# Mutating a minibinder against a DsrE family protein

The starting design was a 74-residue minibinder modelled against a DsrE family protein from Flavihumibacter.

Target sequence: MNKYISTFVLALCLAGTGLKAQVTEPQVKNLQAVKHRVVIQLSSNDTLAWKGLMNNLKNLKEGWGDSVQVKVVAHGNGIQLLMAAKTTQLDNIRKFKAMGIDFVGCENTLREKKISKTEIIPEAGFVKMGVGEIILRQEDGWSYIKSGF

Starting design: SFYELLRELIEREYPWLDPRDIRRNVRKVRRRLERAARRGEGDKIIRVPLHFKDGTVLRVTVRPDGNVTVARLR

Predicted starting complex, target first:
């Protein structure tokens, strides 16, 4: 009890008369520290693996909400998850991005496979080296999961 | 108030941080959110990096749906 933040109405600013604008506190429904950080490696073009990944993301958000921060790194054959012509998961990607999950593709994979960034969904970000991003997150204390279950 | 709750959360979750430095950084969050309100940016995600004297870096993320998170970056 009592961890909830009170909701209050944002005051309107008055303009054009010299009255000072009054700025109110934001309307906050939830305030949490991120306690879990996970980087998920996706290297498979198996669409069952993609469904398994999305189910894992669902379970993480159902269980830990905003206390979990997730970055999905697609490289190798996993880049197909982020390709507009190949992904089966665009609706899920949009949903989880709105919930704060980051999806990034590996630029080295794009170059090696001759894939243009125009073939990648706009919801995705990029990192120069996918395995490097995974290493850097672990050095910053993130947990690591390889997607494949 | 939200800013008092934010200060209390940071003190609880990052107890090694100096309380004066926490208050300074919470004022940075207030200034950024007040600017966003004046600009009508209530529909945008606002991310505020907080740099502490000991080298700790936090990020406060304020979402339009009312969810606010604090994450440690360093």
């Amino acid at each position: 009890m009592n961890k909830y933040i009170s909701t209050f109405v944002l005051a309107l600013c008055l303009a054009g008369t010299g009255l000072k604008a009054q700025v109110t506190e934001p309307q906050v429904k939830n305030l949490q520290a991120v306690k879990h950080r996970v980087v998920i490696q996706l290297s498979s073009n198996d669409t069952l693996a993609w469904k398994g990944l999305m189910n894992n993301l669902k379970n993480l958000k159902e269980g830990w909400g905003d206390s979990v921060q997730v970055k999905v790194v697609a490289h190798g054959n996993g880049i197909q998850l982020l390709m507009a012509a190949k992904t089966t998961q665009l609706d899920n990607i949009r949903k989880f991005k709105a919930m704060g999950i980051d999806f990034v593709g590996c630029e080295n994979t794009l170059r090696e496979k001759k894939i243009s960034k125009t073939e990648i969904i706009p919801e995705a970000g990029f990192v120069k080296m996918g395995v490097g991003e995974i290493i850097l997150r672990q050095e910053d204390g993130w947990s690591y999961i390889k997607s494949g279950f | 108030s939200f800013y008092e709750l934010l200060r209390e959360l940071i003190e609880r979750e990052y107890p090694w941080l100096d309380p004066r430095d926490i208050r300074r950084n919470v004022r940075k969050v207030r200034r950024r959110l007040e600017r966003a309100a004046r600009r009508g940016e209530g529909d945008k995600i606002i991310r505020v990096p907080l740099h502490f004297k000991d080298g700790t870096v936090l990020r406060v993320t304020v979402r339009p749906d009312g969810n606010v998170t604090v994450a440690r970056l360093r």

The binder's third strand paired with the target's backbone through Gly66, Val68 and Val70, which hydrogen-bonded along the stretch from Lys29 to Val34. From the binder's first helix, Phe2, Leu6 and Leu9 gathered around target Leu31, while Glu13 formed a salt bridge with target Lys35. The second helix rested against target Val23 and Pro26.

All structures and outcomes here were computed, and none was measured. Each round mutated the best design so far and was compared with it.

Round 1. L6A/L73I was predicted to weaken binding. The variant had no reliable placement on the target. Binder Leu6 had leaned on target Leu31, while loop residue Leu73 had no lasting contact, so the shortened helix side chain was the likelier cause.

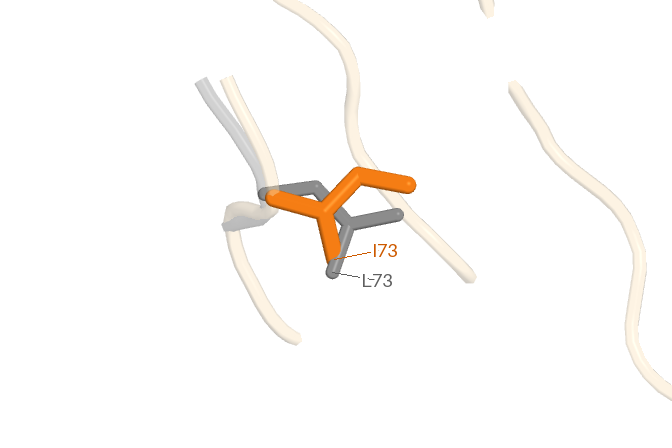
L73I on the earlier design's pose, with the old side chain gray and the new one orange; no target residue, otherwise blue, is near enough to show. These views use one predicted model apiece and draw its polar contacts as dashes; the text counts only contacts that most of the models share.

Round 2. F2E/L6D/R72L ranked lower. Its position on the target was uncertain. Binder Phe2 and Leu6 had covered a nonpolar patch formed by target Pro26, Val28 and Leu31, where carboxylates would be costly to bury. Replacing binder Arg72, whose hydrogen bond to target Arg37 involved backbone, may also have mattered.

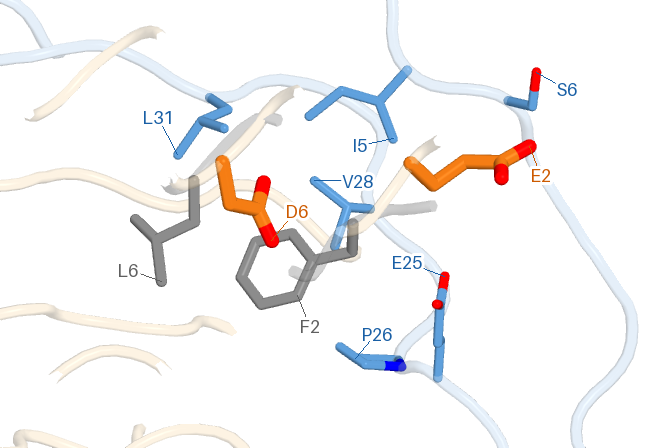
F2E/L6D on the earlier pose, near target Glu25, Pro26, Val28 and Leu31.

Round 3. L33I/V70Q was expected to be a weaker binder. No dependable binding arrangement emerged. In the binder, Leu33 had touched target Pro26, and Val70 had paired with the backbone of target Gln32 and Val34. Branched residues like valine suit strands better than helices, so either mutation could have unsettled the fold.

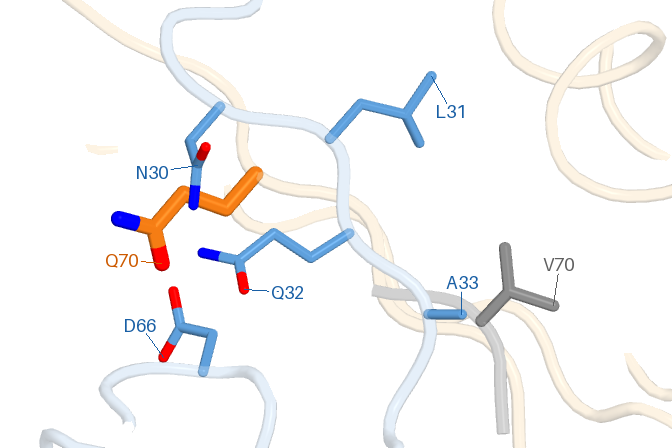
V70Q on the earlier pose, near target Leu31, Gln32 and Ala33.

Round 4. L5Q/H51R left the ranking about unchanged and was not kept. Binder position 5 only grazed target Leu31 as either leucine or glutamine, and position 51, in the first strand, stayed out of steady contact.

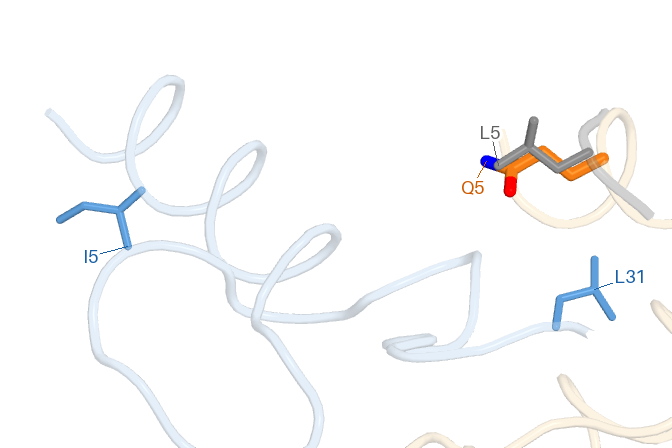
L5Q with target Ile5 and Leu31.

Round 5. R38G/T69V made little difference to predicted binding and was set aside. The binder shifted, but its Val69 lay against target Asp66 as the similarly shaped threonine had. Position 38, in the second helix, had no regular contact either way.

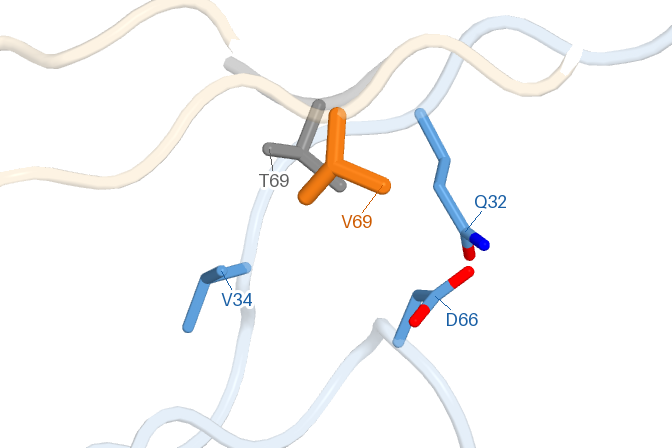
T69V with target Gln32, Val34 and Asp66.

Round 6. With F2L/L5F/Y14Q, binding was predicted to weaken. The model could not place this binder with confidence. Its Leu5 and Tyr14 had only brushed the target, so losing the broad Phe2 ring from target Pro26, Val28 and Leu31 seemed the most plausible cause.

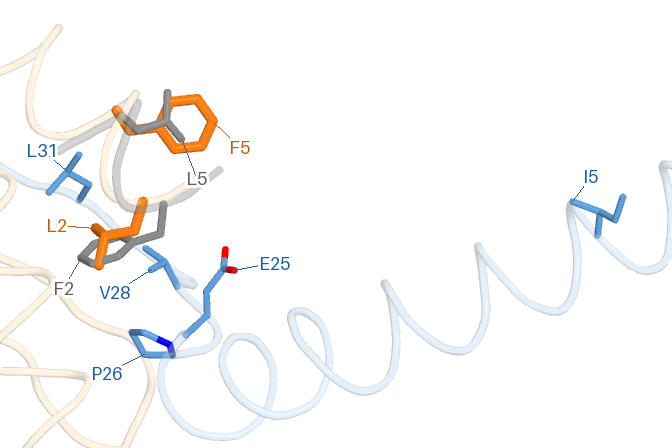
F2L/L5F near target Glu25, Pro26, Val28 and Leu31.

Round 7. N67H was predicted to strengthen binding and became the best design so far. In the binder's third strand, asparagine had scarcely reached target Asn30 and Asp66. In a shifted pose, histidine lay against both and hydrogen-bonded to Asp66. A larger ring that can donate a hydrogen bond seemed well suited to this polar spot.

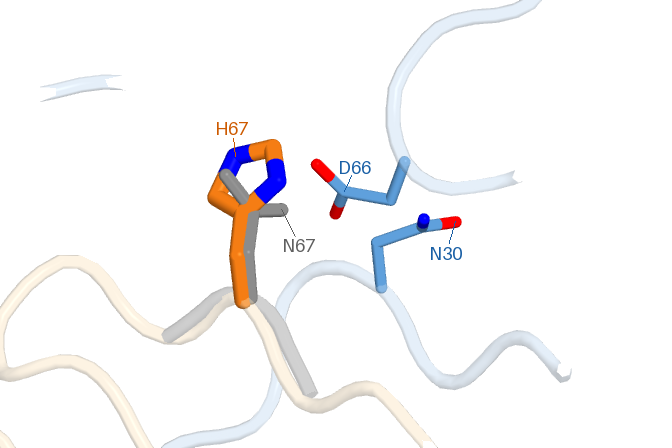
N67H with target Asn30 and Asp66.

Round 8. E34N/R72P ranked far higher and was carried forward. Binder Glu34 had rested on target Thr24, which asparagine only skimmed. Binder Pro72 settled against target Arg37, which the arginine had hardly touched in the preceding design. Binder Arg74 gained a backbone hydrogen bond to Arg37, and binder Arg63 bonded to the backbone of target Ala98. Proline may have stiffened the strand's end while removing a positive charge near Arg37, though this round could not separate the mutations.

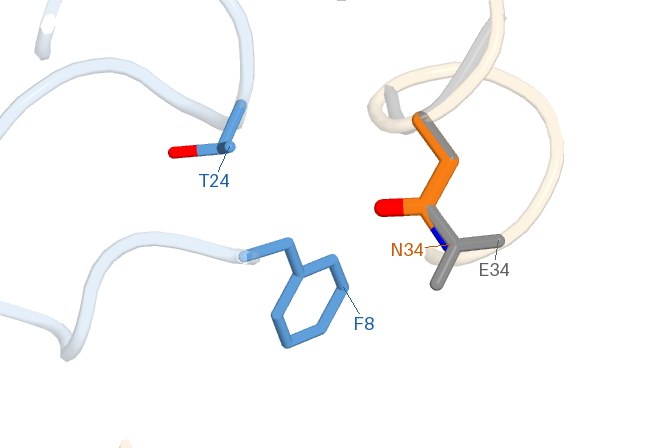
E34N near target Phe8 and Thr24, with the old binder laid onto the new pose.

Round 9. L6M ranked about the same, so leucine stayed. The flexible methionine made lighter contact with target Leu31, but apparently remained an adequate nonpolar substitute in the binder's first helix.

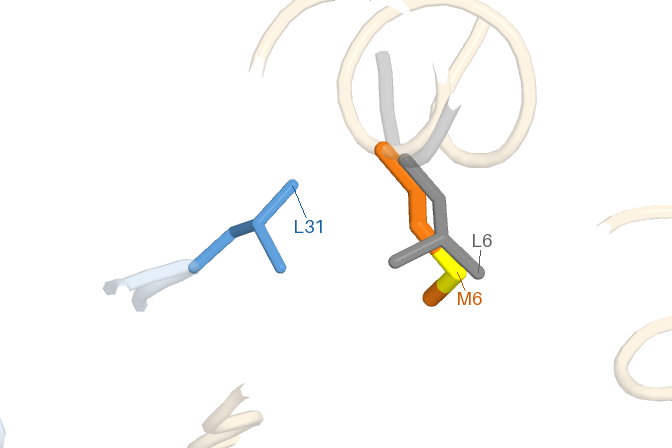
L6M with target Leu31.

Round 10. P49L was expected to be a weaker binder. Neither residue at this first-strand position had steady contact with the target. Binder Arg74 came to lie against target Asp140, but binder Arg63 lost its hydrogen bond to the backbone of target Met99. The effect was presumably indirect, through the shape of the sheet.

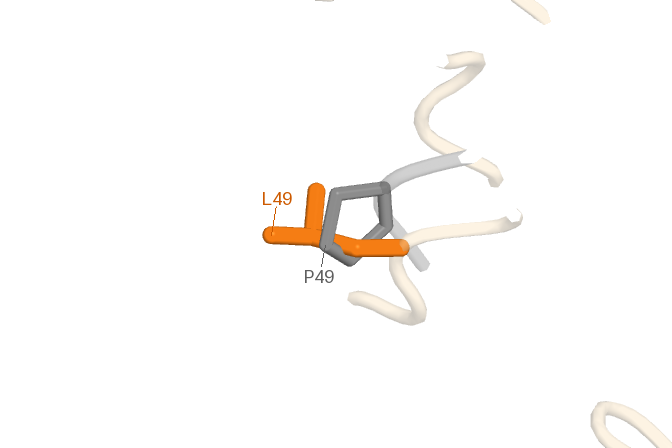
P49L, with no target residue near enough to show.

Round 11. N34A/H67N was predicted to weaken binding greatly. Binder Ala34 lost the faint contact with target Val23 and Thr24, and Asn67 gave up histidine's close fit and hydrogen bond to target Asp66. Binder Arg63 also lost its salt bridge to Asp66 and its bonds to the backbone of target Ala98 and Met99. Histidine may therefore have helped organize this polar cluster.

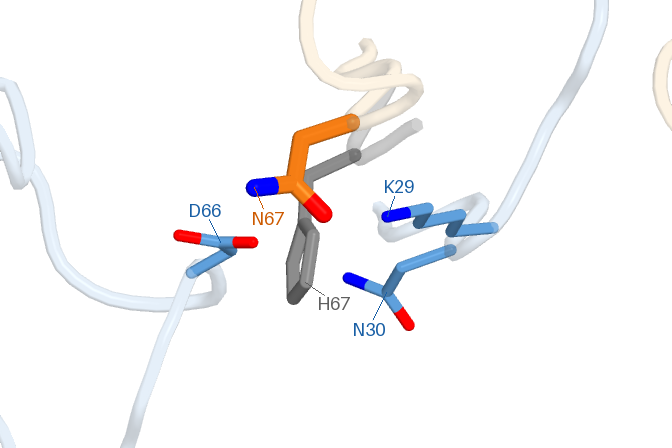
H67N with target Lys29, Asn30 and Asp66.

Round 12. S1I/Y3K/T69Y ranked far lower. The complex had no trustworthy arrangement. Binder Ser1 had been free of steady contact, Tyr3 had touched target Glu25, and Thr69 had fitted against target Val34 and Asp66. A bulky tyrosine might have crowded the paired strands, although losing the ring at position 3 could also have contributed.

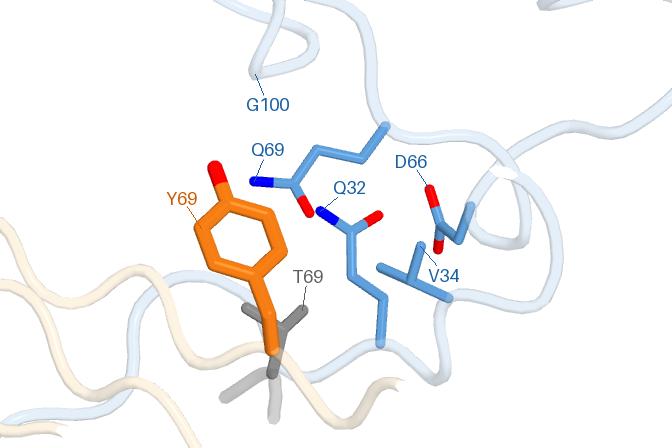
T69Y near target Gln32, Val34 and Asp66.

Round 13. P72A was expected to be a much weaker binder. Alanine made a backbone hydrogen bond to target Arg37, but the proline ring's contact disappeared, as did binder Arg74's backbone bond to the same residue. This single mutation showed that proline itself mattered, probably through shape and rigidity, since alanine is also uncharged.

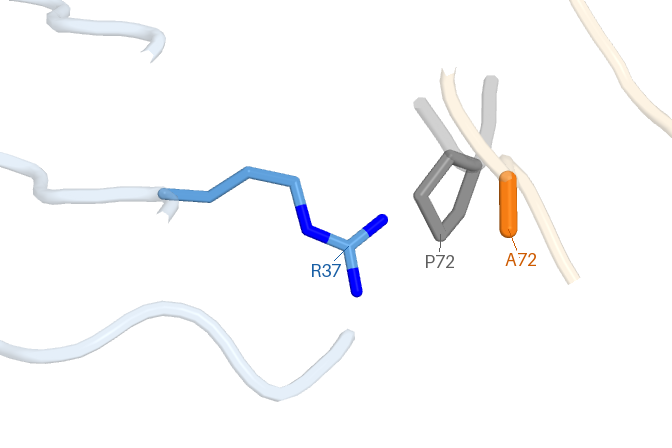
P72A with target Arg37.

Round 14. A large drop in predicted binding followed N34E/H67N. Binder Glu34 regained contact with target Thr24, and Asn67 hydrogen-bonded to target Asn30 and Asp66 without histidine's close packing. Binder Arg63 again lost its salt bridge and its bond to target Ala98, and binder Phe2 left target Leu31. With rounds 7 and 11, this suggested that hydrogen bonding alone could not replace the histidine ring.

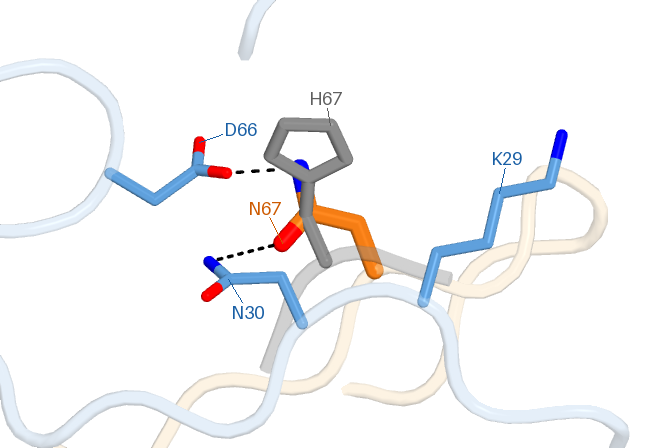
H67N beside target Lys29, Asn30 and Asp66.

Round 15. F2M/R63F/V68A ranked lower. Binder Met2 did not hold phenylalanine's contacts with target Val28 and Leu31. Ala68 kept its backbone pairing but also lost those side-chain contacts. In the second strand, Phe63 lay on target Met99 and Gly100 but could not reproduce arginine's polar bonds. Binder Gly66 lost its pairing with target Asn30, and a new salt bridge from binder Arg47 to target Asp102 evidently did not compensate.

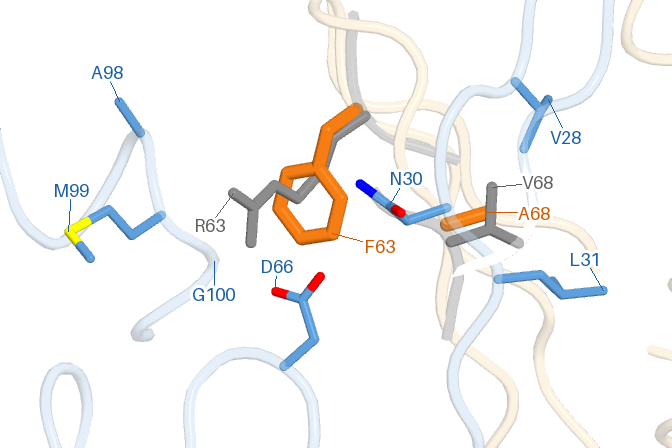
R63F/V68A with target Val28, Leu31, Asp66, Met99 and Gly100.

Round 16. F2I/D65G/G66A was predicted to weaken binding sharply. Binder Ile2 touched target Pro26 and Val28 but not Leu31, and loop position 65 still only brushed target Lys29. Ala66 kept its backbone pairing and added contact with Val28. Binder Arg30 gained a salt bridge to target Glu25, but His67 no longer rested on target Asp66, nor Thr69 on target Val34. Moving the glycine may have strained the turn into the third strand.

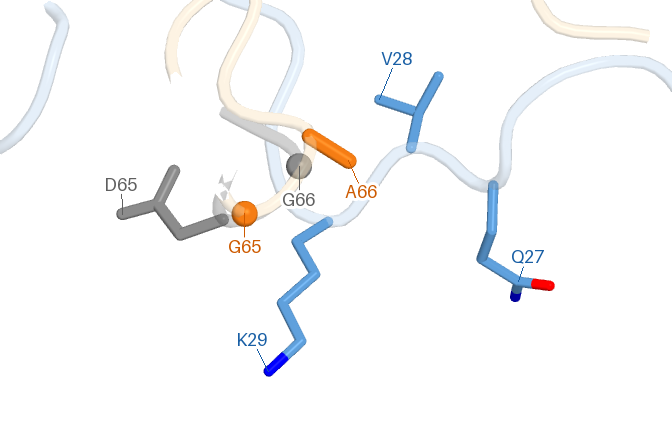
D65G/G66A with target Gln27, Val28 and Lys29.

Round 17. L5K/I10L/I45T was expected to be a stronger binder and was adopted. Binder Lys5 grazed target Leu31 as leucine had, and position 10 in the same helix had no steady contact before or after. Loop residue Thr45 lost a faint contact with target Lys97, and binder Arg63 lost its bond to target Ala98. The contacts did not explain the gain.

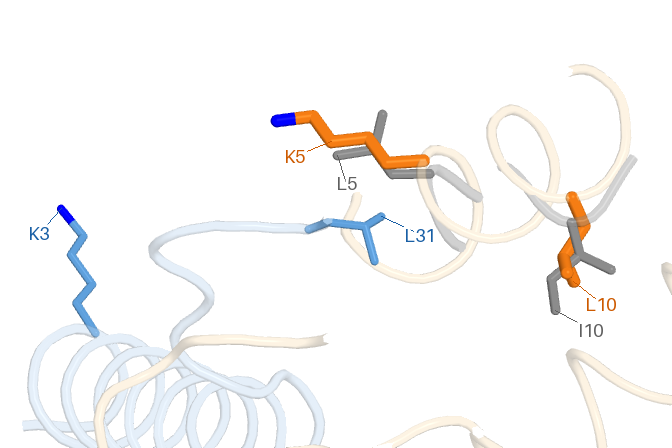
L5K/I10L near target Lys3 and Leu31.

Round 18. L6Y/T69I/R74N ranked lower. Binder Tyr6 still met target Leu31, but Ile69 kept only the contact with target Asp66 and lost Val34. Asn74 removed a like charge near target Arg137, yet gave up the backbone hydrogen bond to target Arg37. Binder Tyr3 left target Pro26, and binder Arg63 lost its salt bridge. These losses probably outweighed any relief from repulsion.

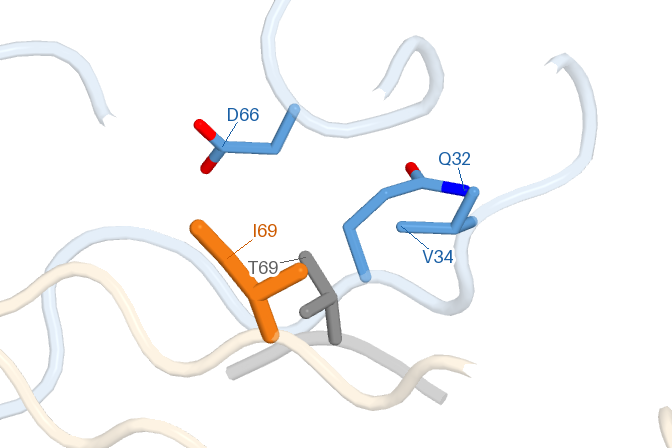
T69I with target Gln32, Val34 and Asp66.

The best design overall came from round 17 and carried L5K/I10L/E34N/I45T/N67H/R72P. It ranked far higher than the start, with a confidently predicted interface.

Final design: SFYEKLRELLEREYPWLDPRDIRRNVRKVRRRLNRAARRGEGDKTIRVPLHFKDGTVLRVTVRPDGHVTVAPLR

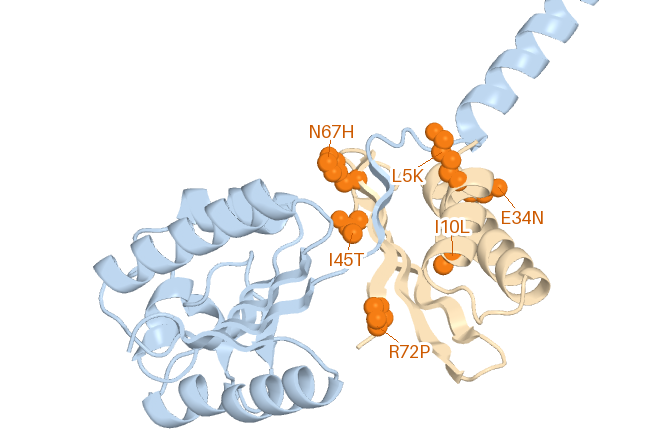
The final complex, with the target pale blue, the binder pale orange and side chains that differ from the start as orange spheres.

For this target, the predictions favored a binder strand paired with the backbone from Lys29 to Val34, through binder Gly66, Val68 and Val70. They also favored nonpolar cover for target Pro26, Val28 and Leu31, supplied by binder Phe2, Leu6, Leu9 and Val68, with methionine tolerated at position 6. Binder Glu13 retained its salt bridge to target Lys35, though it was never varied.

The clearest preferences, each tested by a single mutation, were binder His67 against target Asn30 and Asp66, and binder Pro72 against target Arg37. Nearby, the favored design had Arg63 bridging to target Asp66 and a compact threonine at position 69, while position 5 accepted polar side chains.

The predictions argued against replacing binder Pro49, despite its lack of steady contact. On evidence from combined mutations only, they also disfavored replacing Phe2 or Arg63, shrinking or charging the nonpolar contacts, adding bulk at position 69 and altering the turn at Gly66.